Designing a minibinder against an archaeal VapC ribonuclease

The surface of VapC that this binder covers is made of helices and short loops, with alanines, leucines and a methionine in the middle and charged side chains around the rim. The binder is a helical protein of 64 residues. All structures and binding effects described here come from computation, and none has been measured.

Target sequence: MRVFLDSNVLLKYLAGMEEARSVVERVERGEWTGYINDVVVSEVVYGYLRLALAAPRHRIRSLVASRREEVGRLLMHDVYPLLSRLQLLPTCVGPEPVIRLAMKYGLLPNDAIIAATCRRHGIGVIATFDDDFRRVPWLKVVP

Starting binder: SKEDKKLIKEVKKNGIEKKKDGVDKEELYLMVRANLMYKAREKGGKPSPKVEKEVYSFARKLVS

Computed backbone of the complex, before any changes:
């Protein structure tokens, strides 16, 4: 089954949460083909840095620069193996479809880009813990 | 073990410090859990079930 994986699934997986593990395990077993786009890549990379480093909030931007070797090791060891098992879809959807989906379904910009990516590539199933996607009638939300 | 106790103490300390930033409860919970996974992976493994249970219990209490 072809499933788009939202960032909150991948971030919860990296945090060791069981409900996210069951989703990612289906991809690892080949039961699901897992898809992402560049929005998900960006959100997972940045989100994991914020969560895993536990640094003071105002320090994150400077830490990326000043501790770049540590950041690089953290991302290559913890994040890249997960993302490399997923199929990256082009996020080339344009501004008009994104704005129209955001308006029609009440989606924040990144969610609208994700919905537009799913529509462009014929993906009708999204794995997410975000209830906002339930407003999109042509997307089935799992679990 | 001494290593497990050190891991738990460090993750708890980081969680308490992060709470002072005023982040929302869900983000704080995920931060504590992700920090545990990251620190355990630095040692080449996963946290034991006993360590997970203690840290997850702490995280739930921290955000309540």
């Amino acid at each position: 089954m072809r499933v788009f994986l939202d960032s909150n699934v991948l971030l919860k997986y990296l945090a060791g949460m069981e409900e996210a593990r069951s989703v990612v395990e289906r991809v690892e077993r080949g039961e699901w083909t897992g898809y992402i786009n560049d929005v998900v890549v960006s959100e997972v990379v940045y989100g994991y840095l914020r969560l895993a480093l536990a640094a003071p909030r105002h320090r994150i931007r400077s830490l990326v620069a000043s501790r770049r070797e540590e950041v690089g090791r953290l991302l290559m060891h913890d994040v890249y193996p997960l993302l490399s098992r997923l199929q990256l879809l082009p996020t080339c959807v344009g501004p008009e479809p994104v704005i129209r989906l955001a308006m029609k379904y009440g989606l924040l910009p990144n969610d609208a880009i994700i919905a537009a990516t799913c529509r462009r590539h014929g993906i009708g199933v999204i794995a997410t813990f975000d209830d906002d996607f339930r407003r999109v009638p042509w997307l089935k939300v799992v679990p | 073990s001494k290593e497990d106790k050190k891991l738990i103490k460090e993750v708890k300390k980081n969680g308490i410090e992060k709470k002072k930033d005023g982040v929302d409860k869900e983000e704080l919970y995920l931060m504590v859990r992700a920090n545990l996974m990251y620190k355990a992976r630095e040692k080449g493994g996963k946290p034991s079930p006993k360590v997970e249970k203690e840290v997850y219990s702490f995280a739930r209490k921290l955000v309540s």

The binder meets the target mainly through its second helix. Its Leu30, Met31 and Ala34 rest against target Leu51, while Glu26, Glu27 and Arg41 form salt bridges with target Lys12, Arg50 and Asp78, respectively. Each candidate is made from the incumbent, the best design so far, and is compared with it.

1. L30I and N35F together give a poorer predicted binder. In the incumbent, binder Leu30 lies against target Met17 and Leu51, and Asn35 hydrogen-bonds to the backbone of target Ala52. Isoleucine branches closer to the main chain than leucine, and phenylalanine cannot make that hydrogen bond. Either could matter, but the candidate has no reliable placement on the target to inspect.

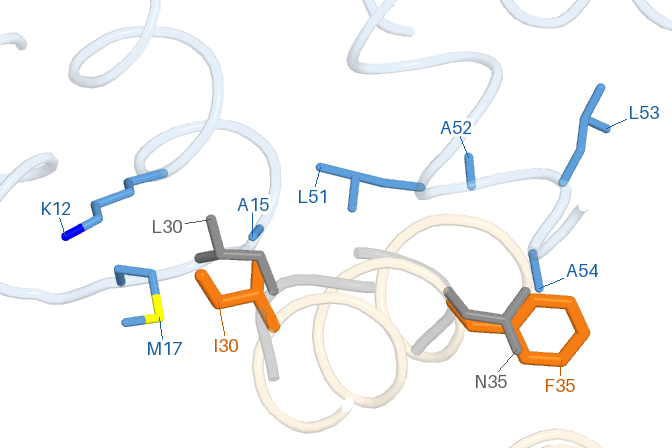
L30I and N35F near target Met17, Leu51 and Ala52, with old side chains in gray, new ones in orange and target residues in blue. Dashes in these pictures mark polar contacts in a single prediction; the text goes by what most predictions agree on, which may be fewer bonds.

2. The candidate with N14I and D21E, both in the first helix, is a better predicted binder and becomes the incumbent. Binder residue 14 only grazes target Ala54 before and after, and Glu21 loses the faint contact that Asp21 has with target Pro56. Nearby, binder Lys18 gains contact with Ala54 and a hydrogen bond to its backbone. The helix may sit better against this loop, though the substituted side chains offer no direct explanation.

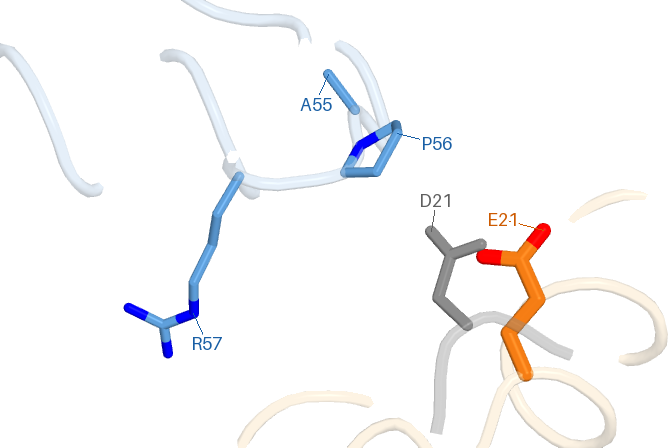
D21E beside target Ala55, Pro56 and Arg57.

3. Combining N35L and R41M makes a far poorer predicted binder, with no dependable docking arrangement. Binder Asn35 gives up its hydrogen bond to the backbone of target Ala52, and Arg41 its salt bridge with target Asp78. The replacements are roughly similar in size but nonpolar, which suggests that at least one of these polar links is important.

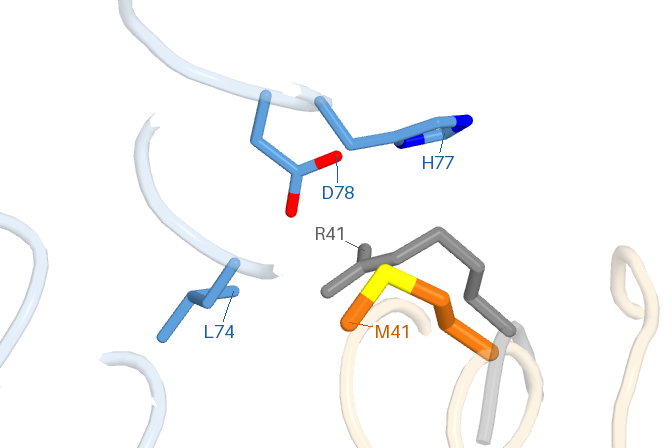
R41M with target Leu74, His77 and Asp78.

4. With E27A and R33E, the candidate is a much poorer predicted binder. In the incumbent, binder Glu27 pairs with target Arg50 and Arg57, while Arg33 hydrogen-bonds to the backbone of target Ala15 and Gly16. Alanine has no charge to offer, and glutamate cannot donate hydrogen bonds to backbone carbonyls. The model finds no convincing way to seat this candidate, and either loss could be responsible.

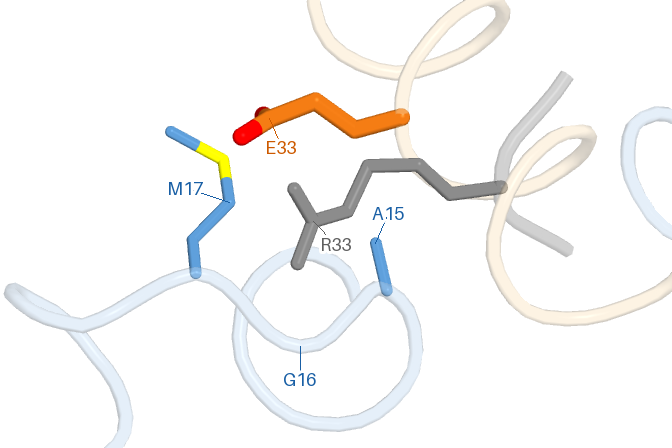
R33E beside target Ala15, Gly16 and Met17.

5. E26L plus L30V yields a far poorer predicted binder, whose position on the target is uncertain. Binder Glu26 has no lasting target contact in the incumbent, whereas Leu30 touches target Lys12, Met17 and Leu51. The shorter, beta-branched valine is therefore the likelier cause, as it may fail to span that patch, although it is not tested alone.

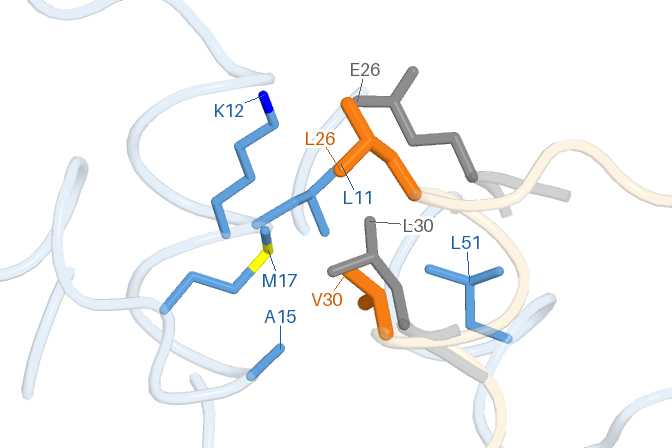
L30V and E26L near target Lys12, Met17 and Leu51.

6. Pairing E26Q with R33F gives a poorer predicted binder. Binder residue 26 has no persistent partner as either glutamate or glutamine. Phe33 lies against target Ala15 and Met17 but cannot reproduce the hydrogen bonds from Arg33 to the backbone of Ala15 and Gly16. Nonpolar contact seems an inadequate exchange for them.

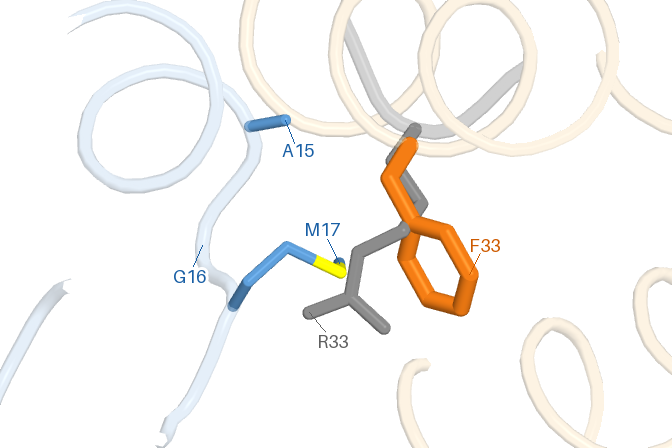
R33F against target Ala15, Gly16 and Met17.

7. K18R and R60E produce a better predicted binder, and both are carried forward. Like the lysine, binder Arg18 hydrogen-bonds to the backbone of target Ala54, and it now leans on Pro56, though it also approaches the like charge of target Arg59. Binder Asn35 picks up contact with Ala54. Residue 60, in the third helix, has no regular target contact in either form. The broad guanidinium group may suit the loop, but the two substitutions are not separated.

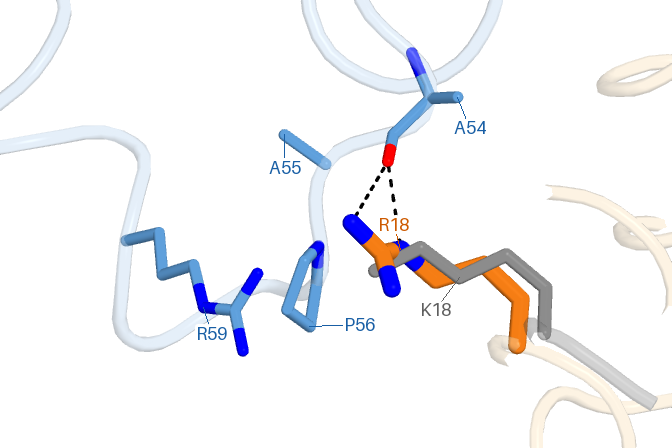
K18R with target Ala54, Ala55, Pro56 and Arg59.

8. The candidate carrying Y29F and M31K is a far poorer predicted binder and cannot be placed with confidence. In the incumbent, binder Tyr29 rests on target Met17, and Met31 covers target Leu51 and Ala54. Phenylalanine retains the ring, while lysine brings a charge to a nonpolar patch, so M31K is the more plausible source of trouble.

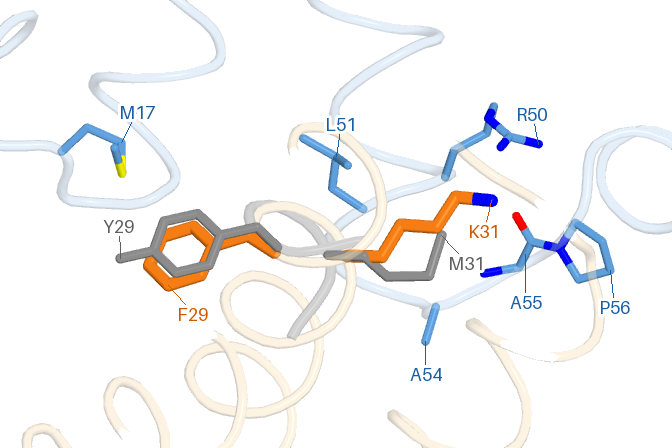
M31K and Y29F, overlaid on the incumbent's pose, near target Met17, Leu51 and Ala54.

9. A candidate with Y38T and R41K is a poorer predicted binder. Binder Tyr38 spreads across target Ala52, Leu53, Glu70 and Leu74 and hydrogen-bonds to Glu70, whereas the small threonine only brushes Tyr48, Ala52 and Leu74. Lys41 preserves the salt bridge with target Asp78. The lost ring and its hydrogen bond probably account for the decline, despite new contacts from binder Arg18 and Glu21 to target Ala55 and Pro56.

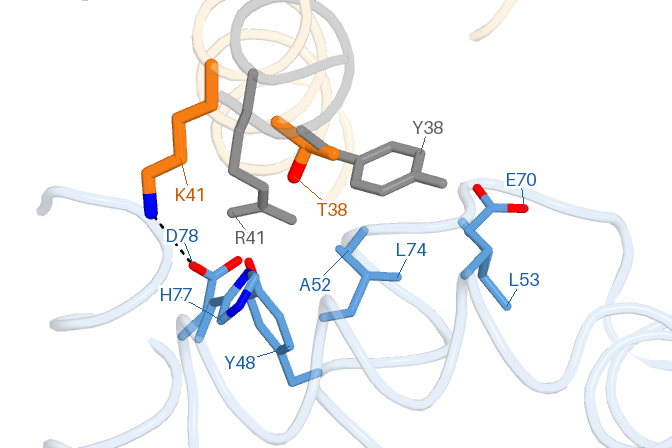
Y38T and R41K among target Ala52, Leu53, Glu70, Leu74 and Asp78.

10. M37L alone makes a better predicted binder, which takes over as the incumbent. Binder Met37 has no stable contact with the target, but Leu37 settles against target Ala15, and binder Ala34 gains contact with the same residue. Leucine is compact and less flexible than methionine, and it appears to close the nonpolar surface around that alanine.

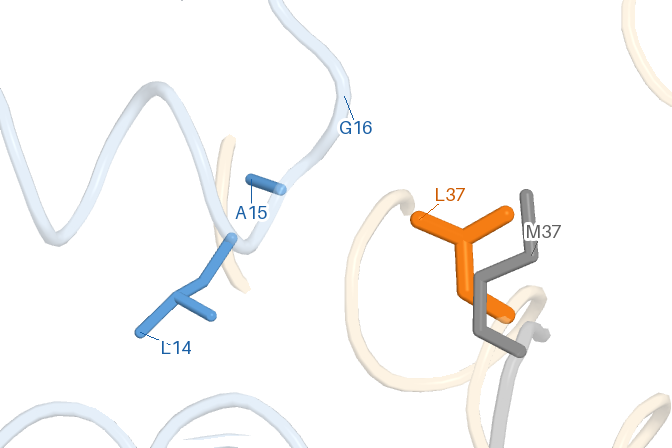
M37L next to target Leu14, Ala15 and Gly16.

11. Introducing A34L and R41I gives a poorer predicted binder. Binder Ala34 touches target Ala15 and Leu51, and leucine extends this to Leu14, Tyr48 and Ala52. Binder Glu27 also gains contact with target Arg50 and Arg57. However, Ile41 cannot form the salt bridge with target Asp78, binder Leu30 loses target Ala15 and Met17, and binder Glu21 loses a salt bridge that it has by now formed with target Arg59. The bulkier residue 34 may displace its neighbors, an effect that cannot be separated from the lost charge.

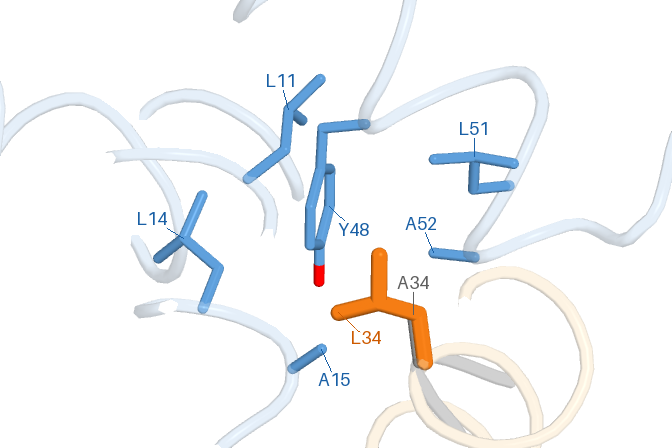
A34L among target Leu14, Ala15, Tyr48, Leu51 and Ala52.

12. E27Q with A34E is a far poorer predicted binder. The binder moves on the target, so that residue 27, formerly paired with target Arg50, now lies against Asp78. Glu34 remains beside target Ala15 and Leu51, which cannot compensate its charge. The binder's Glu21 loses target Arg59, and its Leu30 loses Ala15. Removing a paired charge and adding an unpaired one could both contribute.

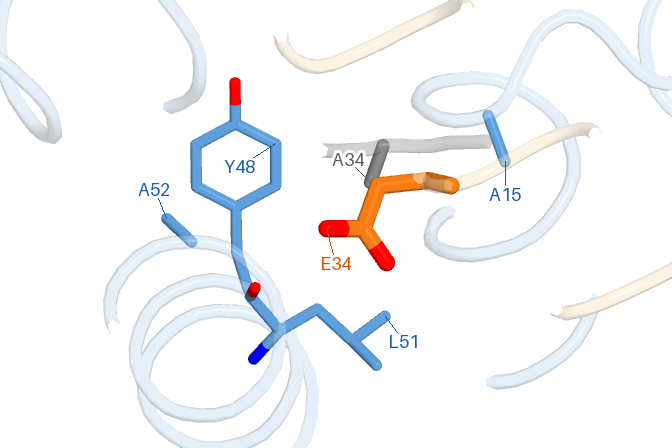
A34E with target Ala15, Tyr48, Leu51 and Ala52.

13. K43R and E60R give a roughly equivalent predicted binder, and the incumbent is retained. Neither binder position engages the target consistently, before or after. Since E60R undoes an earlier substitution, this hints that the gain in candidate 7 owes more to K18R, although K43R complicates the comparison.

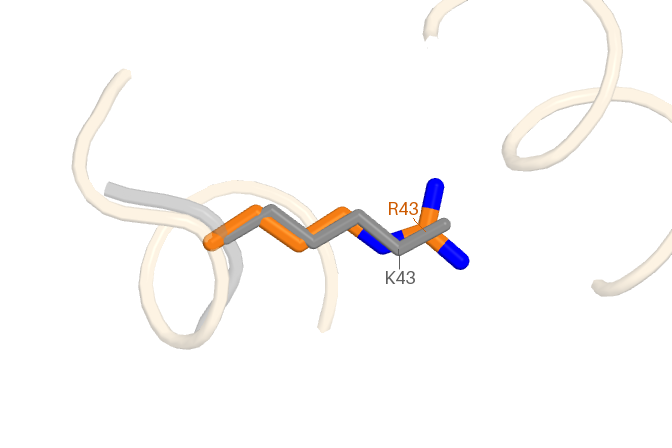
K43R, with no target residue near enough to be drawn.

14. Substituting E21L and M31I leaves a much poorer predicted binder with no trustworthy bound structure. Leucine removes the charge that pairs binder Glu21 with target Arg59. Isoleucine keeps position 31 nonpolar, but it is shorter and stiffer than methionine and may not fit over target Leu51 and Ala54. The two effects cannot be told apart.

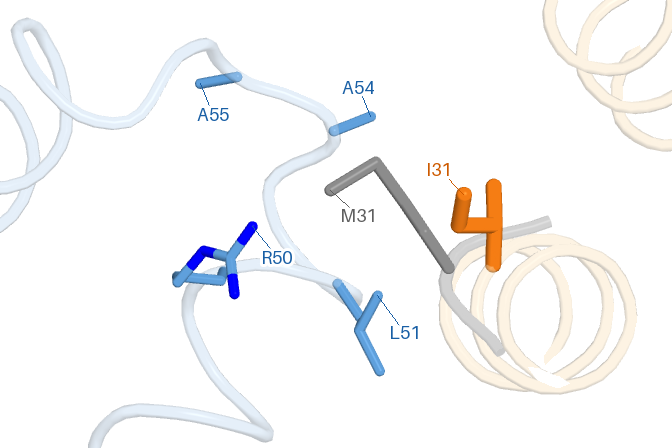
M31I near target Arg50, Leu51, Ala54 and Ala55.

15. On its own, R33M gives a poorer predicted binder. Binder Met33 still touches target Met17, but it loses the contact with Ala15 and the hydrogen bonds to the backbone of Ala15 and Gly16. The salt bridge from binder Glu21 to target Arg59 also disappears. Glutamate, phenylalanine and methionine all lack arginine's hydrogen-bond donors, which are the likely requirement here.

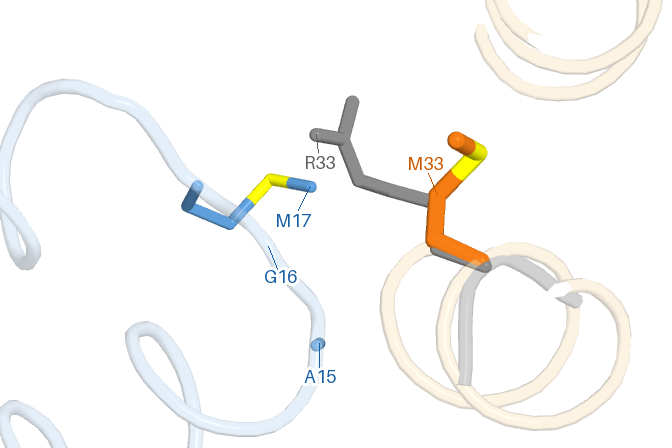
R33M beside target Ala15, Gly16 and Met17.

16. Together, M31K and A34M make a far poorer predicted binder. Binder Lys31 stays on target Leu51, gives up Ala54 and hydrogen-bonds to the backbone of Arg50, Leu53 and Ala55. Met34 reaches target Leu14, Tyr48 and Ala52, much as Leu34 does. Binder Ile14 and Asn35 gain contacts too, but Leu30 loses target Ala15 and Glu21 loses target Arg59. The added contacts may not repay the cost of crowding the interface and partly burying a lysine.

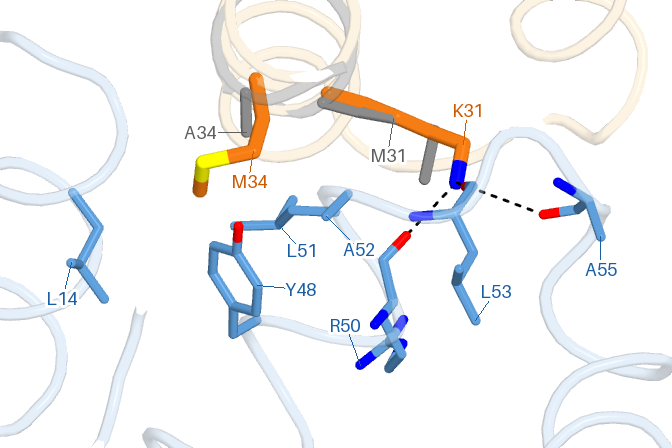
A34M and M31K among target Leu14, Tyr48, Arg50, Leu51 and Leu53.

The best design overall is candidate 10, which carries N14I, K18R, D21E, M37L and R60E. It is a far better predicted binder than the starting design, and its interface is modelled with confidence.

Final binder: SKEDKKLIKEVKKIGIERKKEGVDKEELYLMVRANLLYKAREKGGKPSPKVEKEVYSFAEKLVS

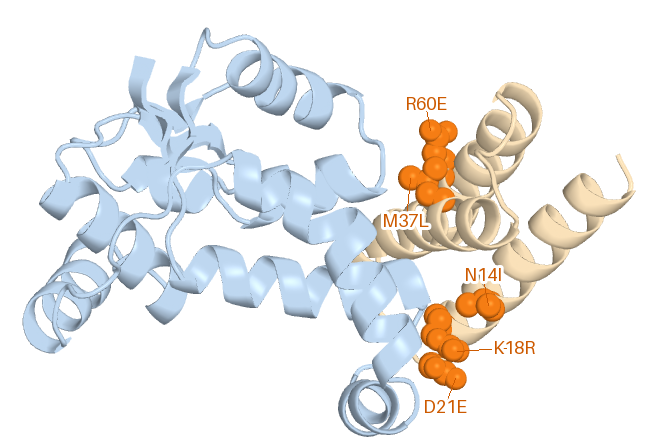
The final complex, with the target in pale blue, the binder in pale orange and the side chains that differ from the start as orange spheres.

For this target, the predictions favor a closely fitting nonpolar center. Binder Leu30, Met31, Ala34 and Leu37 cover the patch formed by target Ala15, Met17, Leu51 and Ala54, with Tyr29 alongside Met17. Position 37 does better with leucine than methionine, and position 34 appears to need a small side chain. Position 38 suits a large aromatic residue that can both reach target Leu74 and hydrogen-bond to Glu70.

Around that center, the predictions favor hydrogen-bond donors facing the target's backbone: binder Arg33 at Ala15 and Gly16, Asn35 at Ala52, and Arg18 at Ala54. At the rim they favor complementary charges, with binder Glu21, Glu27 and Arg41 opposite target Arg59, Arg50 and Asp78.

The changes to avoid are beta-branched residues at 30 or 31, charge at 31 or 34, bulk at 34, and nonpolar replacements for the polar links. Most of these warnings rest on paired substitutions, and only the preferences for Arg33 and Leu37 are tested singly. Touching more of the target does not by itself make a better predicted binder.